Scientist: The binder covers the face of a β-sheet, with nearby loops and a bit of helix, on a bacterial DUF503-containing protein. It is a nanobody, numbered sequentially along its chain.

Target: MGMVIGFGTISLRLPENNTLKGKRKIIKSILGKMKNTFNVSAAEVDYNDVHRKAEIGFSMVGNETGHINSKMDKLINMVDDSGIAELIDTQIEIMHC

Starting binder: QVQLVETGGGSVQAGDSLTLSCAASERLDSFNILGWYRQVPGKEREPVAALLVADGSANYADSVEGRFTISRDNAKNTMYLRMSSLKPEDTAVYYCAAIRFRRGKPSLAYWGQGTQVTVSS

The two are predicted to dock like this:
């Protein structure tokens, strides 16, 4: 079992948000929790100018596929449990070399 | 057709520094993840560093954390791996890579041909 990159996207809807400024505050909070909890690179990668949608991209490097999958699952559950954003979709990938 | 070409490999002594370059045939901001991998003969290719293009943040393999730095120059369409405090165990063929996300489909991965780094004790 070798080293892997775990990466993917999390697609969110912000049904009660009415402004881009409000969206940036919500997304910044979510990104902060991701980075503080999981030592992950994370940032908005699509829908930057759309106030009710966001797509967050993330990546992490790890030693084992199972460990990385577990971290990604926990990361997705944390975002889903936040209550301020609706999880629409996830796309999770692991790149073996 | 995406092309990635590594340069800057060579032979150095333990403790030395070396910087690898990877020129891309497309703008780097058209990709989502940039990365460096390495392969020791007889072993699986392993990730060394990954950079999320959207914010420039990076993650590293534990074995190189604190010694290696991935970076990029968008004007030159070139990414870099600065390697310091090199050890004999860093001896490998180094590959640059780029990943492009696709909604609803597996991401596309692009690889360079590799450049040899040899670190003598």
């Amino acid at each position: 079992m070798g080293m892997v990159i775990g990466f993917g996207t999390i697609s969110l809807r912000l049904p009660e948000n009415n402004t881009l400024k409000g969206k940036r505050k919500i997304i910044k909070s979510i990104l902060g929790k991701m980075k503080n909890t999981f030592n992950v690179s994370a940032a908005e990668v699509d829908y930057n100018d759309v106030h009710r949608k966001a797509e967050i991209g993330f990546s992490m490097v790890g030693n084992e596929t199972g460990h990385i999958n577990s971290k990604m699952d926990k990361l997705i559950n944390m975002v889903d449990d936040s209550g301020i954003a609706e999880l629409i979709d996830t796309q999770i990938e692991i790149m073996h070399c | 057709q995406v092309q990635l070409v590594e340069t800057g490999g060579g032979s150095v002594q333990a403790g030395d520094s070396l910087t690898l370059s990877c020129a891309a045939s497309e703008r780097l901001d058209s990709f989502n993840i940039l990365g460096w991998y390495r392969q020791v003969p007889g072993k699986e290719r392993e990730p060394v560093a990954a950079l999320l293009v959207a914010d420039g943040s990076a993650n590293y393999a534990d074995s190189v954390e604190g010694r290696f730095t991935i970076s990029r120059d968008n004007a030159k369409n070139t990414m870099y791996l600065r390697m310091s405090s090199l050890k004999p165990e860093d001896t490998a063929v180094y590959y640059c890579a780029a990943i492009r996300f696709r909604r609803g489909k597996p991401s596309l991965a692009y690889w360079g041909q590799g450049t040899q780094v040899t670190v003598s004790s």

Colleague: Every structure and binding effect here is a model prediction, not an experimental finding. Each design mutates the parent sequence, the best binder so far, and is compared with it.

Scientist: Where does Leu52Thr, in CDR2, stand against the parent sequence?

Colleague: Far behind in predicted binding, with no reliable pose. Leucine lies against target Ser41, Ala42, Ala43 and Gly57. These small residues probably leave a hollow that shorter, polar threonine fills poorly.

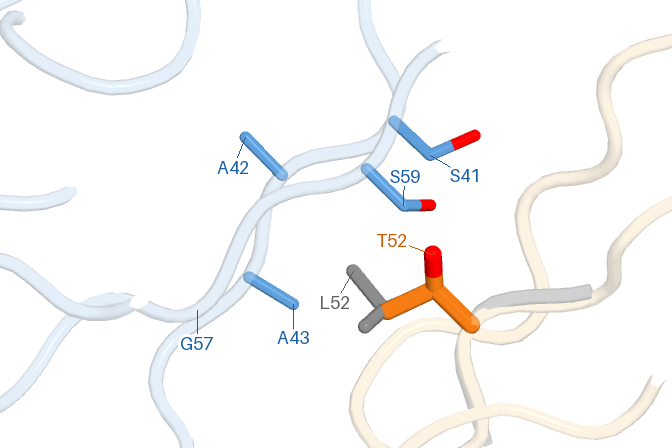
Leu52Thr, overlaid on the earlier pose near target Ser41, Ala43 and Gly57, with the old side chain gray, the new orange and target residues blue. Only one of the repeated predictions is pictured each time, with dashes for its possible hydrogen bonds; the discussion ignores those that don't recur across predictions.

Scientist: What would you anticipate from Ala54Ser, also in CDR2?

Colleague: A large predicted decline, with no dependable placement. Alanine only grazes target Ala43, Glu44 and Val45. There may be little room for anything bigger, but such light contacts don't explain the size of the drop.

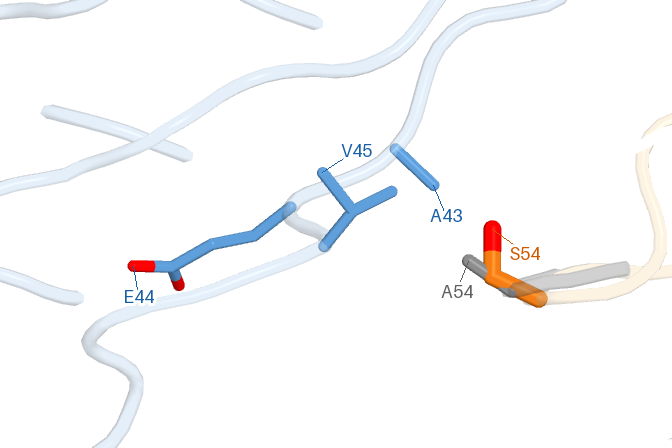
Ala54Ser beside target Ala43, Glu44 and Val45.

Scientist: How do Ser57Arg in CDR2 and Ser107Val in CDR3 affect affinity?

Colleague: Predicted affinity falls sharply, and the pose becomes uncertain. Binder Ser57 hydrogen-bonds to target Ser41, while Ser107 rests on target Phe7 and bonds to Glu93 through backbone and side chain. Both hydroxyls disappear, so either mutation could be responsible.

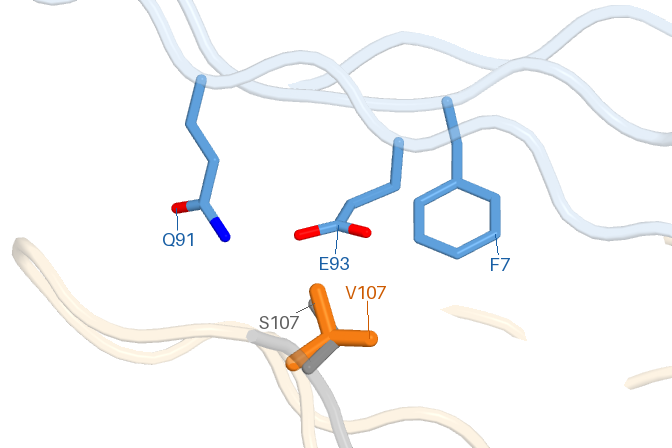
Ser107Val near target Phe7, Gln91 and Glu93.

Scientist: Do Ile99Val and Pro106Ser, in CDR3, strengthen or weaken the complex?

Colleague: Neither, by prediction, so the parent sequence stays. Valine keeps isoleucine's hydrophobic contacts with target Phe7 and Met95. Proline skims target Gln91 and Glu93, and serine only Glu93. A few packing contacts appear elsewhere, without evident benefit.

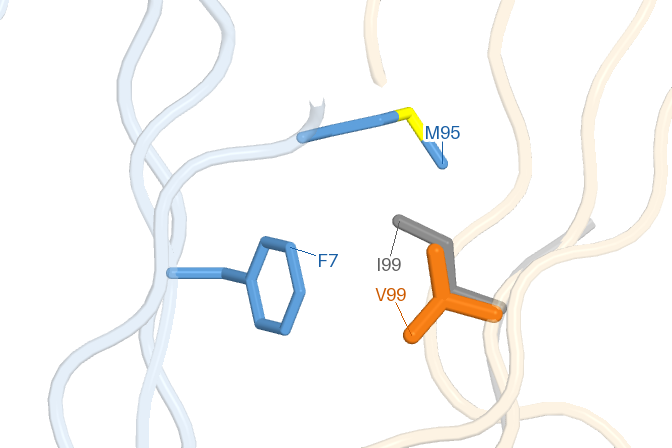
Ile99Val against target Phe7 and Met95.

Scientist: Is Leu52Tyr good or bad news for binding?

Colleague: Very bad news, the model predicts, and it finds no convincing pose. The ring may be too bulky for leucine's place by target Ala43 and Gly57, suggesting a tight fit there.

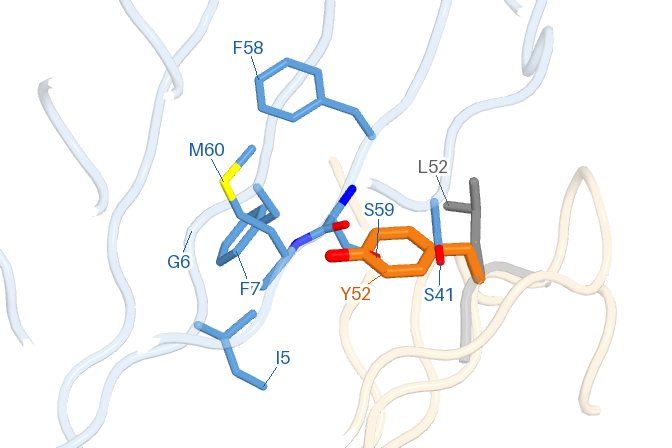
Leu52Tyr, overlaid on the earlier pose near target Phe7, Ser41 and Ser59.

Scientist: What do Asp55His and Ser57Gln, in CDR2, do to recognition?

Colleague: Predicted recognition suffers, and the binder sits differently. Asp55 originally forms a salt bridge with target Lys35, and Ser57 bonds to target Ser41. Their replacements touch target Ile84 and Gly22, respectively. Losing those polar anchors may release the loop.

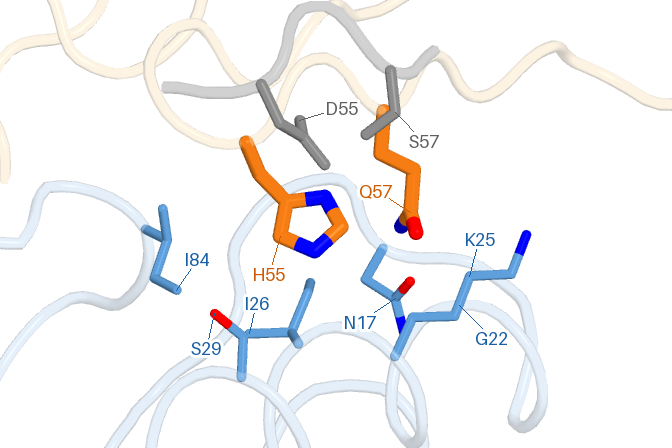
Asp55His and Ser57Gln near target Gly22 and Ile84, with the old binder overlaid on the new pose.

Scientist: Where does Ile33Tyr, in CDR1, stand?

Colleague: Far behind the parent sequence in the prediction, with no trustworthy pose. Isoleucine rests against target Phe7, and a large ring probably crowds that part of the sheet.

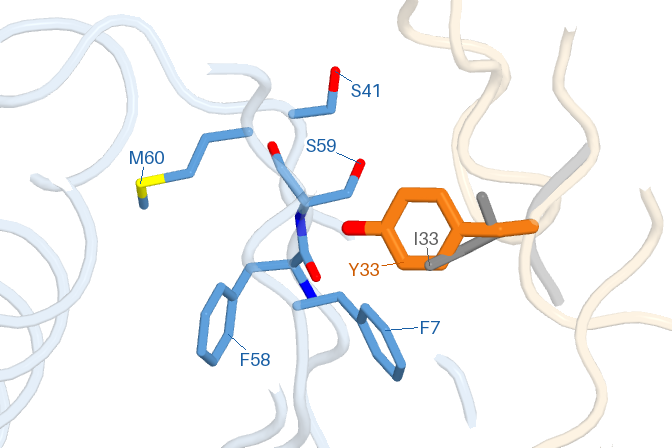
Ile33Tyr, overlaid on the earlier pose near target Phe7, Phe58 and Ser59.

Scientist: What would you expect from Asp55Val with Pro106Ser?

Colleague: A steep decline in modelled binding, and no settled placement. Valine cannot replace aspartate's charge pairing with target Lys35. Pro106Ser is tolerated alongside Ile99Val, so suspicion falls mainly on Asp55Val.

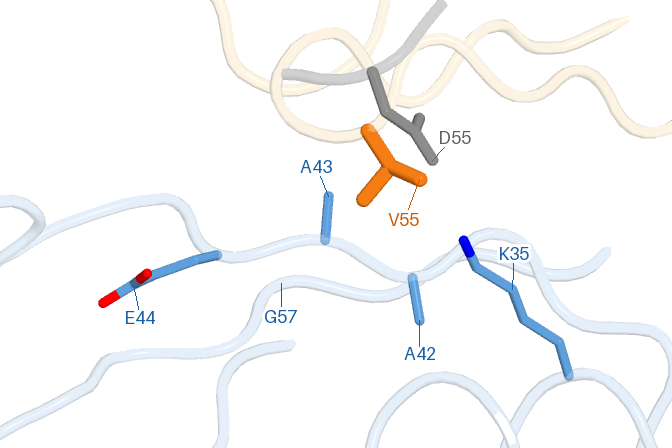
Asp55Val, overlaid on the earlier pose near target Lys35 and Ala43.

Scientist: How does Ala54Leu affect affinity?

Colleague: Predicted affinity drops greatly, and the pose is unresolved. Polar and hydrophobic replacements both fare badly, so space beside target Ala43 to Val45, or the loop's own shape, may require a small residue.

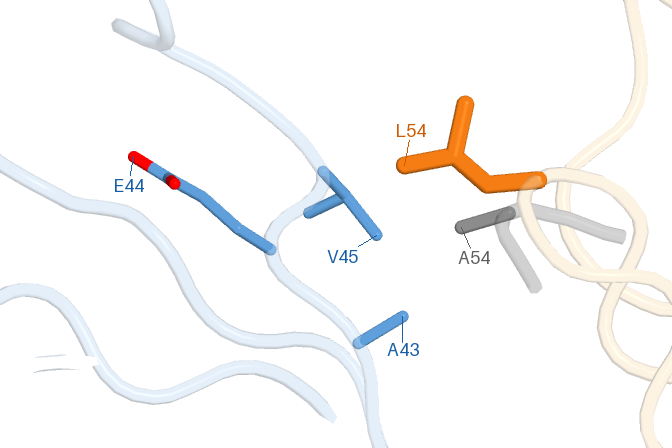
Ala54Leu beside target Ala43, Glu44 and Val45.

Scientist: Do Leu52Gln and Ser57Ala strengthen or weaken the complex?

Colleague: They are predicted to weaken it greatly, leaving no credible pose. Glutamine brings a polar amide to leucine's packing site, and alanine lacks the hydroxyl that bonds to target Ser41. Their effects can't be separated.

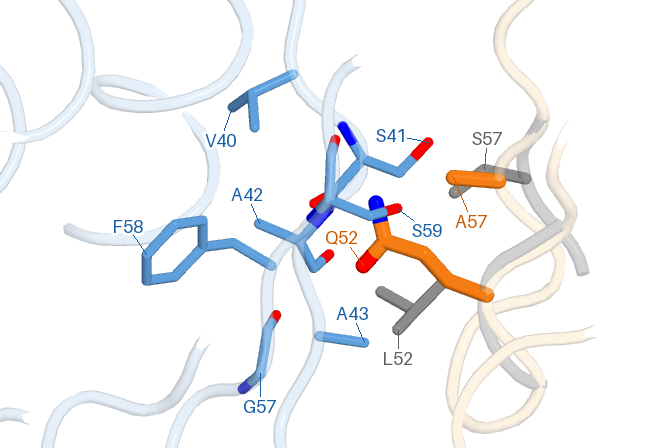
Leu52Gln and Ser57Ala, overlaid on the earlier pose near target Ser41, Ala43 and Gly57.

Scientist: Are Ser57Tyr and Pro106Ile good or bad news?

Colleague: Very bad for predicted binding, with the placement in doubt. Tyrosine's hydroxyl sits much farther out than serine's and may miss target Ser41. Isoleucine might also reshape CDR3 near target Gln91 and Glu93.

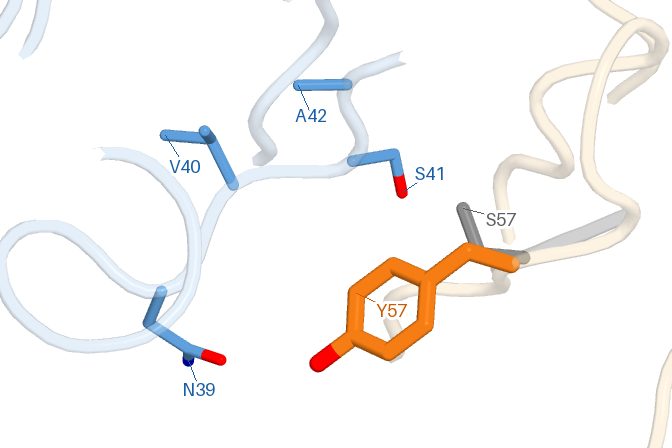
Ser57Tyr near target Asn39, Val40, Ser41 and Ala42.

Scientist: What does Ile33Val do to recognition?

Colleague: Predicted recognition improves, and this becomes the parent sequence. The side chain trades target Phe7 for target Ser59. Binder Tyr37 gains a hydrogen bond to target Met95's backbone, and binder Ala50 and Leu52 reach target Ile5 and Phe58, respectively, though binder Glu46 leaves target Met3. Given the tyrosine result, less bulk probably lets the surfaces settle together.

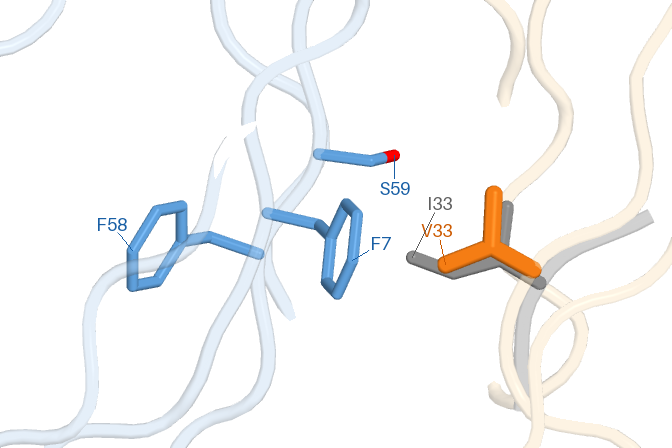
Ile33Val near target Phe7, Phe58 and Ser59.

Scientist: Where does Asp55Ser with Ser57Thr stand?

Colleague: Far behind the new parent sequence in predicted binding, without a reliable pose. Here Asp55 touches target Ala43 but shows no salt bridge, so a lost charge pair is a doubtful explanation. Threonine keeps a hydroxyl, though its methyl might crowd target Ser41.

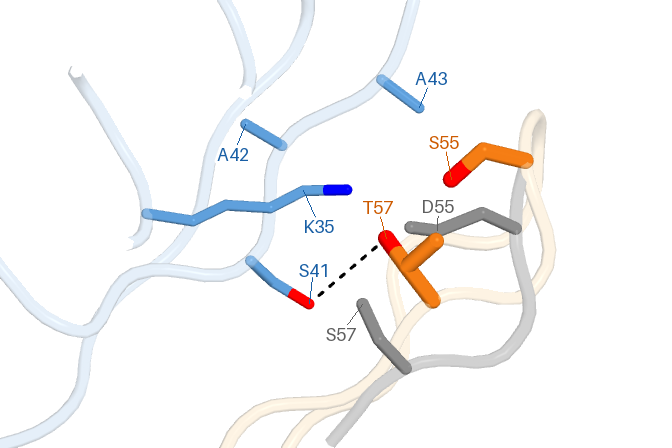
Asp55Ser and Ser57Thr near target Lys35, Ser41 and Ala43.

Scientist: What would you anticipate from Arg103Gly and Pro106Ser, in CDR3?

Colleague: A large predicted decline, with no well-defined pose. Arginine forms salt bridges with target Asp46 and Glu55 and leans on Tyr47. Glycine offers neither charge nor reach, making it the likelier cause, although both mutations could loosen the loop.

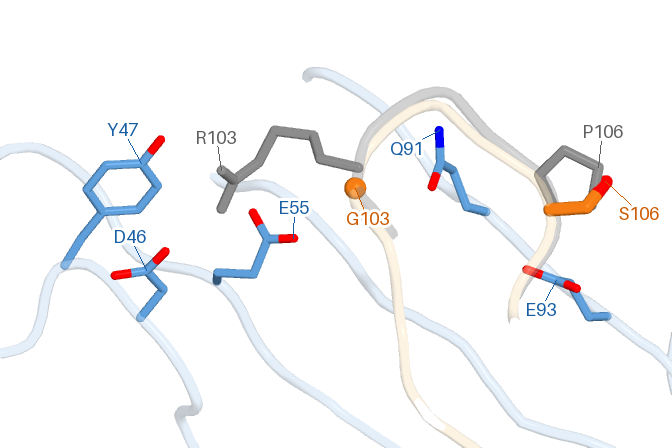
Arg103Gly and Pro106Ser near target Asp46, Tyr47, Glu55, Gln91 and Glu93.

Scientist: How do Ile99Gly and Pro106Ala affect affinity?

Colleague: Computed affinity decreases greatly. Glycine scarcely reaches target Phe7 and Met95, alanine makes no lasting contact, and binder Arg102 and Gly104 lose their backbone bonds to target Gln91. Binder Val33 now touches target Phe7, but CDR3 seems to need the hydrophobic support that isoleucine or valine supplies at 99.

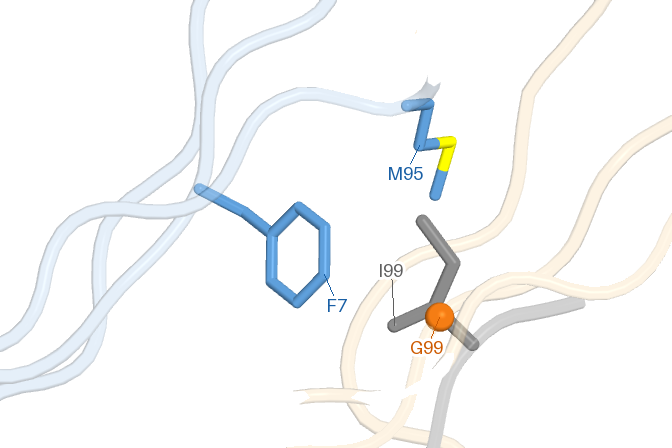
Ile99Gly beside target Phe7 and Met95.

Scientist: Do Ile99Leu and Phe101Tyr, in CDR3, strengthen or weaken the complex?

Colleague: They weaken it greatly in the prediction. Leucine still meets target Phe7 and Met95. Tyrosine keeps phenylalanine's contacts with target Phe7 and Thr9, loses Gly8 and adds a hydrogen bond to Gln91. However, binder Asn59 loses contact with target Val61 and Ser41's backbone, and binder Ala97 leaves target Met95. A local gain may come at the cost of the wider fit.

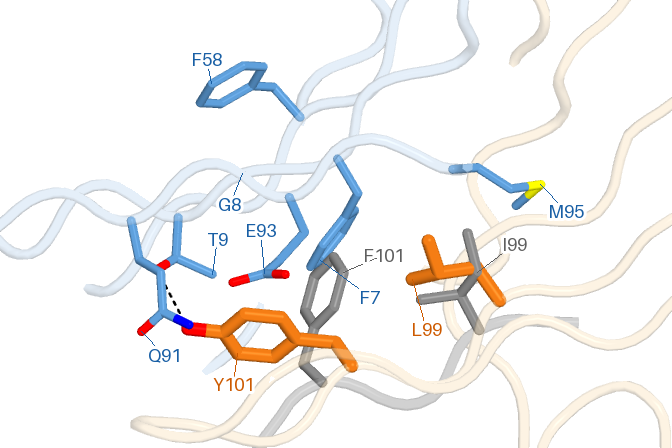
Ile99Leu and Phe101Tyr near target Phe7, Thr9, Gln91 and Met95.

Scientist: Are Asn59Thr in CDR2 and Tyr110Phe in CDR3 good or bad news?

Colleague: Good news for predicted binding, and both enter the parent sequence. Threonine gives up asparagine's bonds to target Ser41, but nestles against target Asn39, Val40 and Met60 and bonds to Val61's backbone. Binder Ser57 and Ala58 gain backbone bonds to target Ser41. Phe110 brushes target Met95, where tyrosine has no steady contact. Closer CDR2 pairing may explain the gain, though neither mutation is isolated.

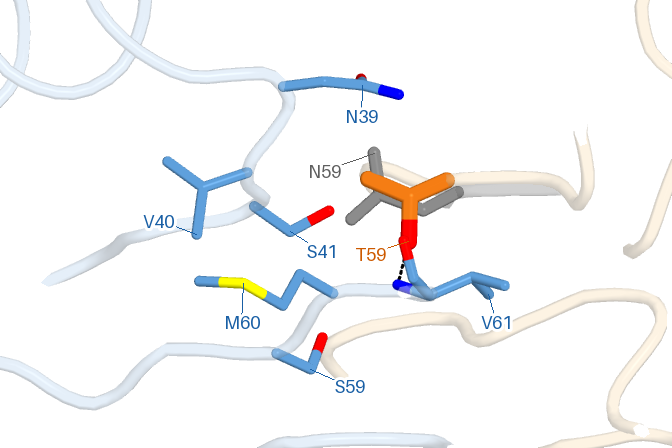
Asn59Thr among target Asn39, Val40, Ser41, Met60 and Val61.

Scientist: What do Leu51Tyr in CDR2 and Ala97Thr in CDR3 do to recognition?

Colleague: Modelled recognition improves, and both carry forward. Binder position 51 still just grazes target Ser59, and position 97 still lies against target Met95. These unchanged contacts don't explain the gain.

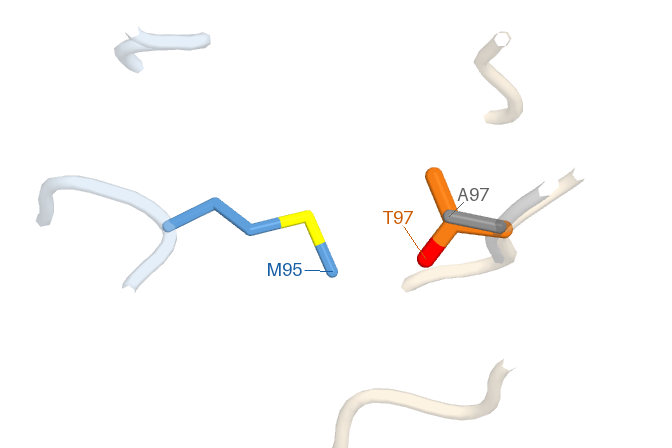
Ala97Thr against target Met95.

Scientist: Where does Leu52Ile with Arg102Tyr, in CDR3, stand?

Colleague: Far behind the parent sequence in predicted binding, with an uncertain pose. Isoleucine branches nearer the backbone and may fit poorly across target Ser41 to Ala43, Gly57 and Phe58. Binder Arg102 bonds to target Gln91 through its backbone, which tyrosine could retain, but either mutation might contribute.

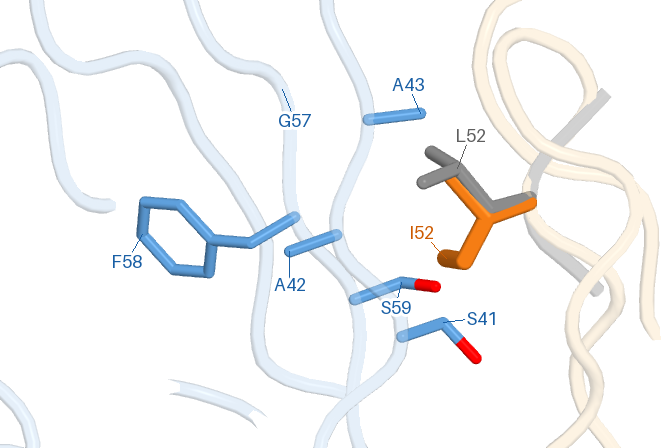
Leu52Ile, overlaid on the earlier pose near target Ser41, Ala43, Gly57 and Phe58.

Scientist: Which design is best overall?

Colleague: The one combining Ile33Val, Leu51Tyr, Asn59Thr, Ala97Thr and Tyr110Phe. It is predicted to bind far better than the start, and its interface is modelled with confidence.

Final binder: QVQLVETGGGSVQAGDSLTLSCAASERLDSFNVLGWYRQVPGKEREPVAAYLVADGSATYADSVEGRFTISRDNAKNTMYLRMSSLKPEDTAVYYCTAIRFRRGKPSLAFWGQGTQVTVSS

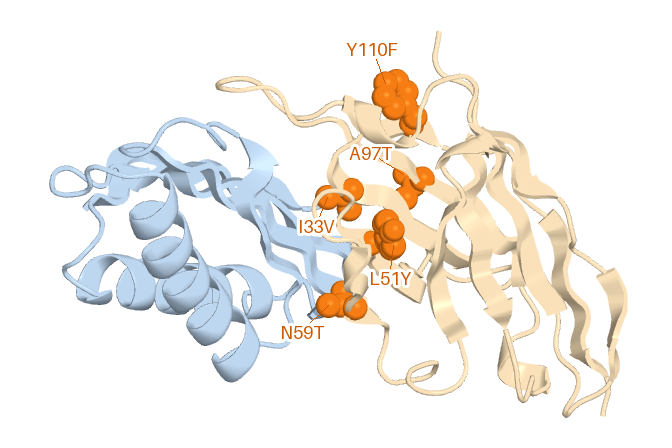
The whole final complex, with the target pale blue, the binder pale orange and side chains that differ from the start as orange spheres.

Scientist: What does this target want from a binder?

Colleague: The predictions favor close hydrophobic packing with polar anchors around it. Binder Ile99 and Phe101 cover target Phe7, while framework Tyr37, Pro47 and Trp111 cover the patch around target Ile5 and Met95. Position 33 does best with compact valine, and 52 with leucine over the target's small side chains.

In CDR2, they favor small Ala54, Asp55 near target Lys35, Ser57 bonding to target Ser41, and Thr59, which arrives together with Phe110. In CDR3, they favor positive Arg103 facing target Asp46 and Glu55, Ser107 bonding to target Glu93, and a backbone that stays paired with target Gln91.

Avoid bulk at binder positions 33 and 54 and replacements for Leu52. On the less certain evidence of paired mutations, also avoid glycine at 99 or 103 and changes to Asp55 or Ser57.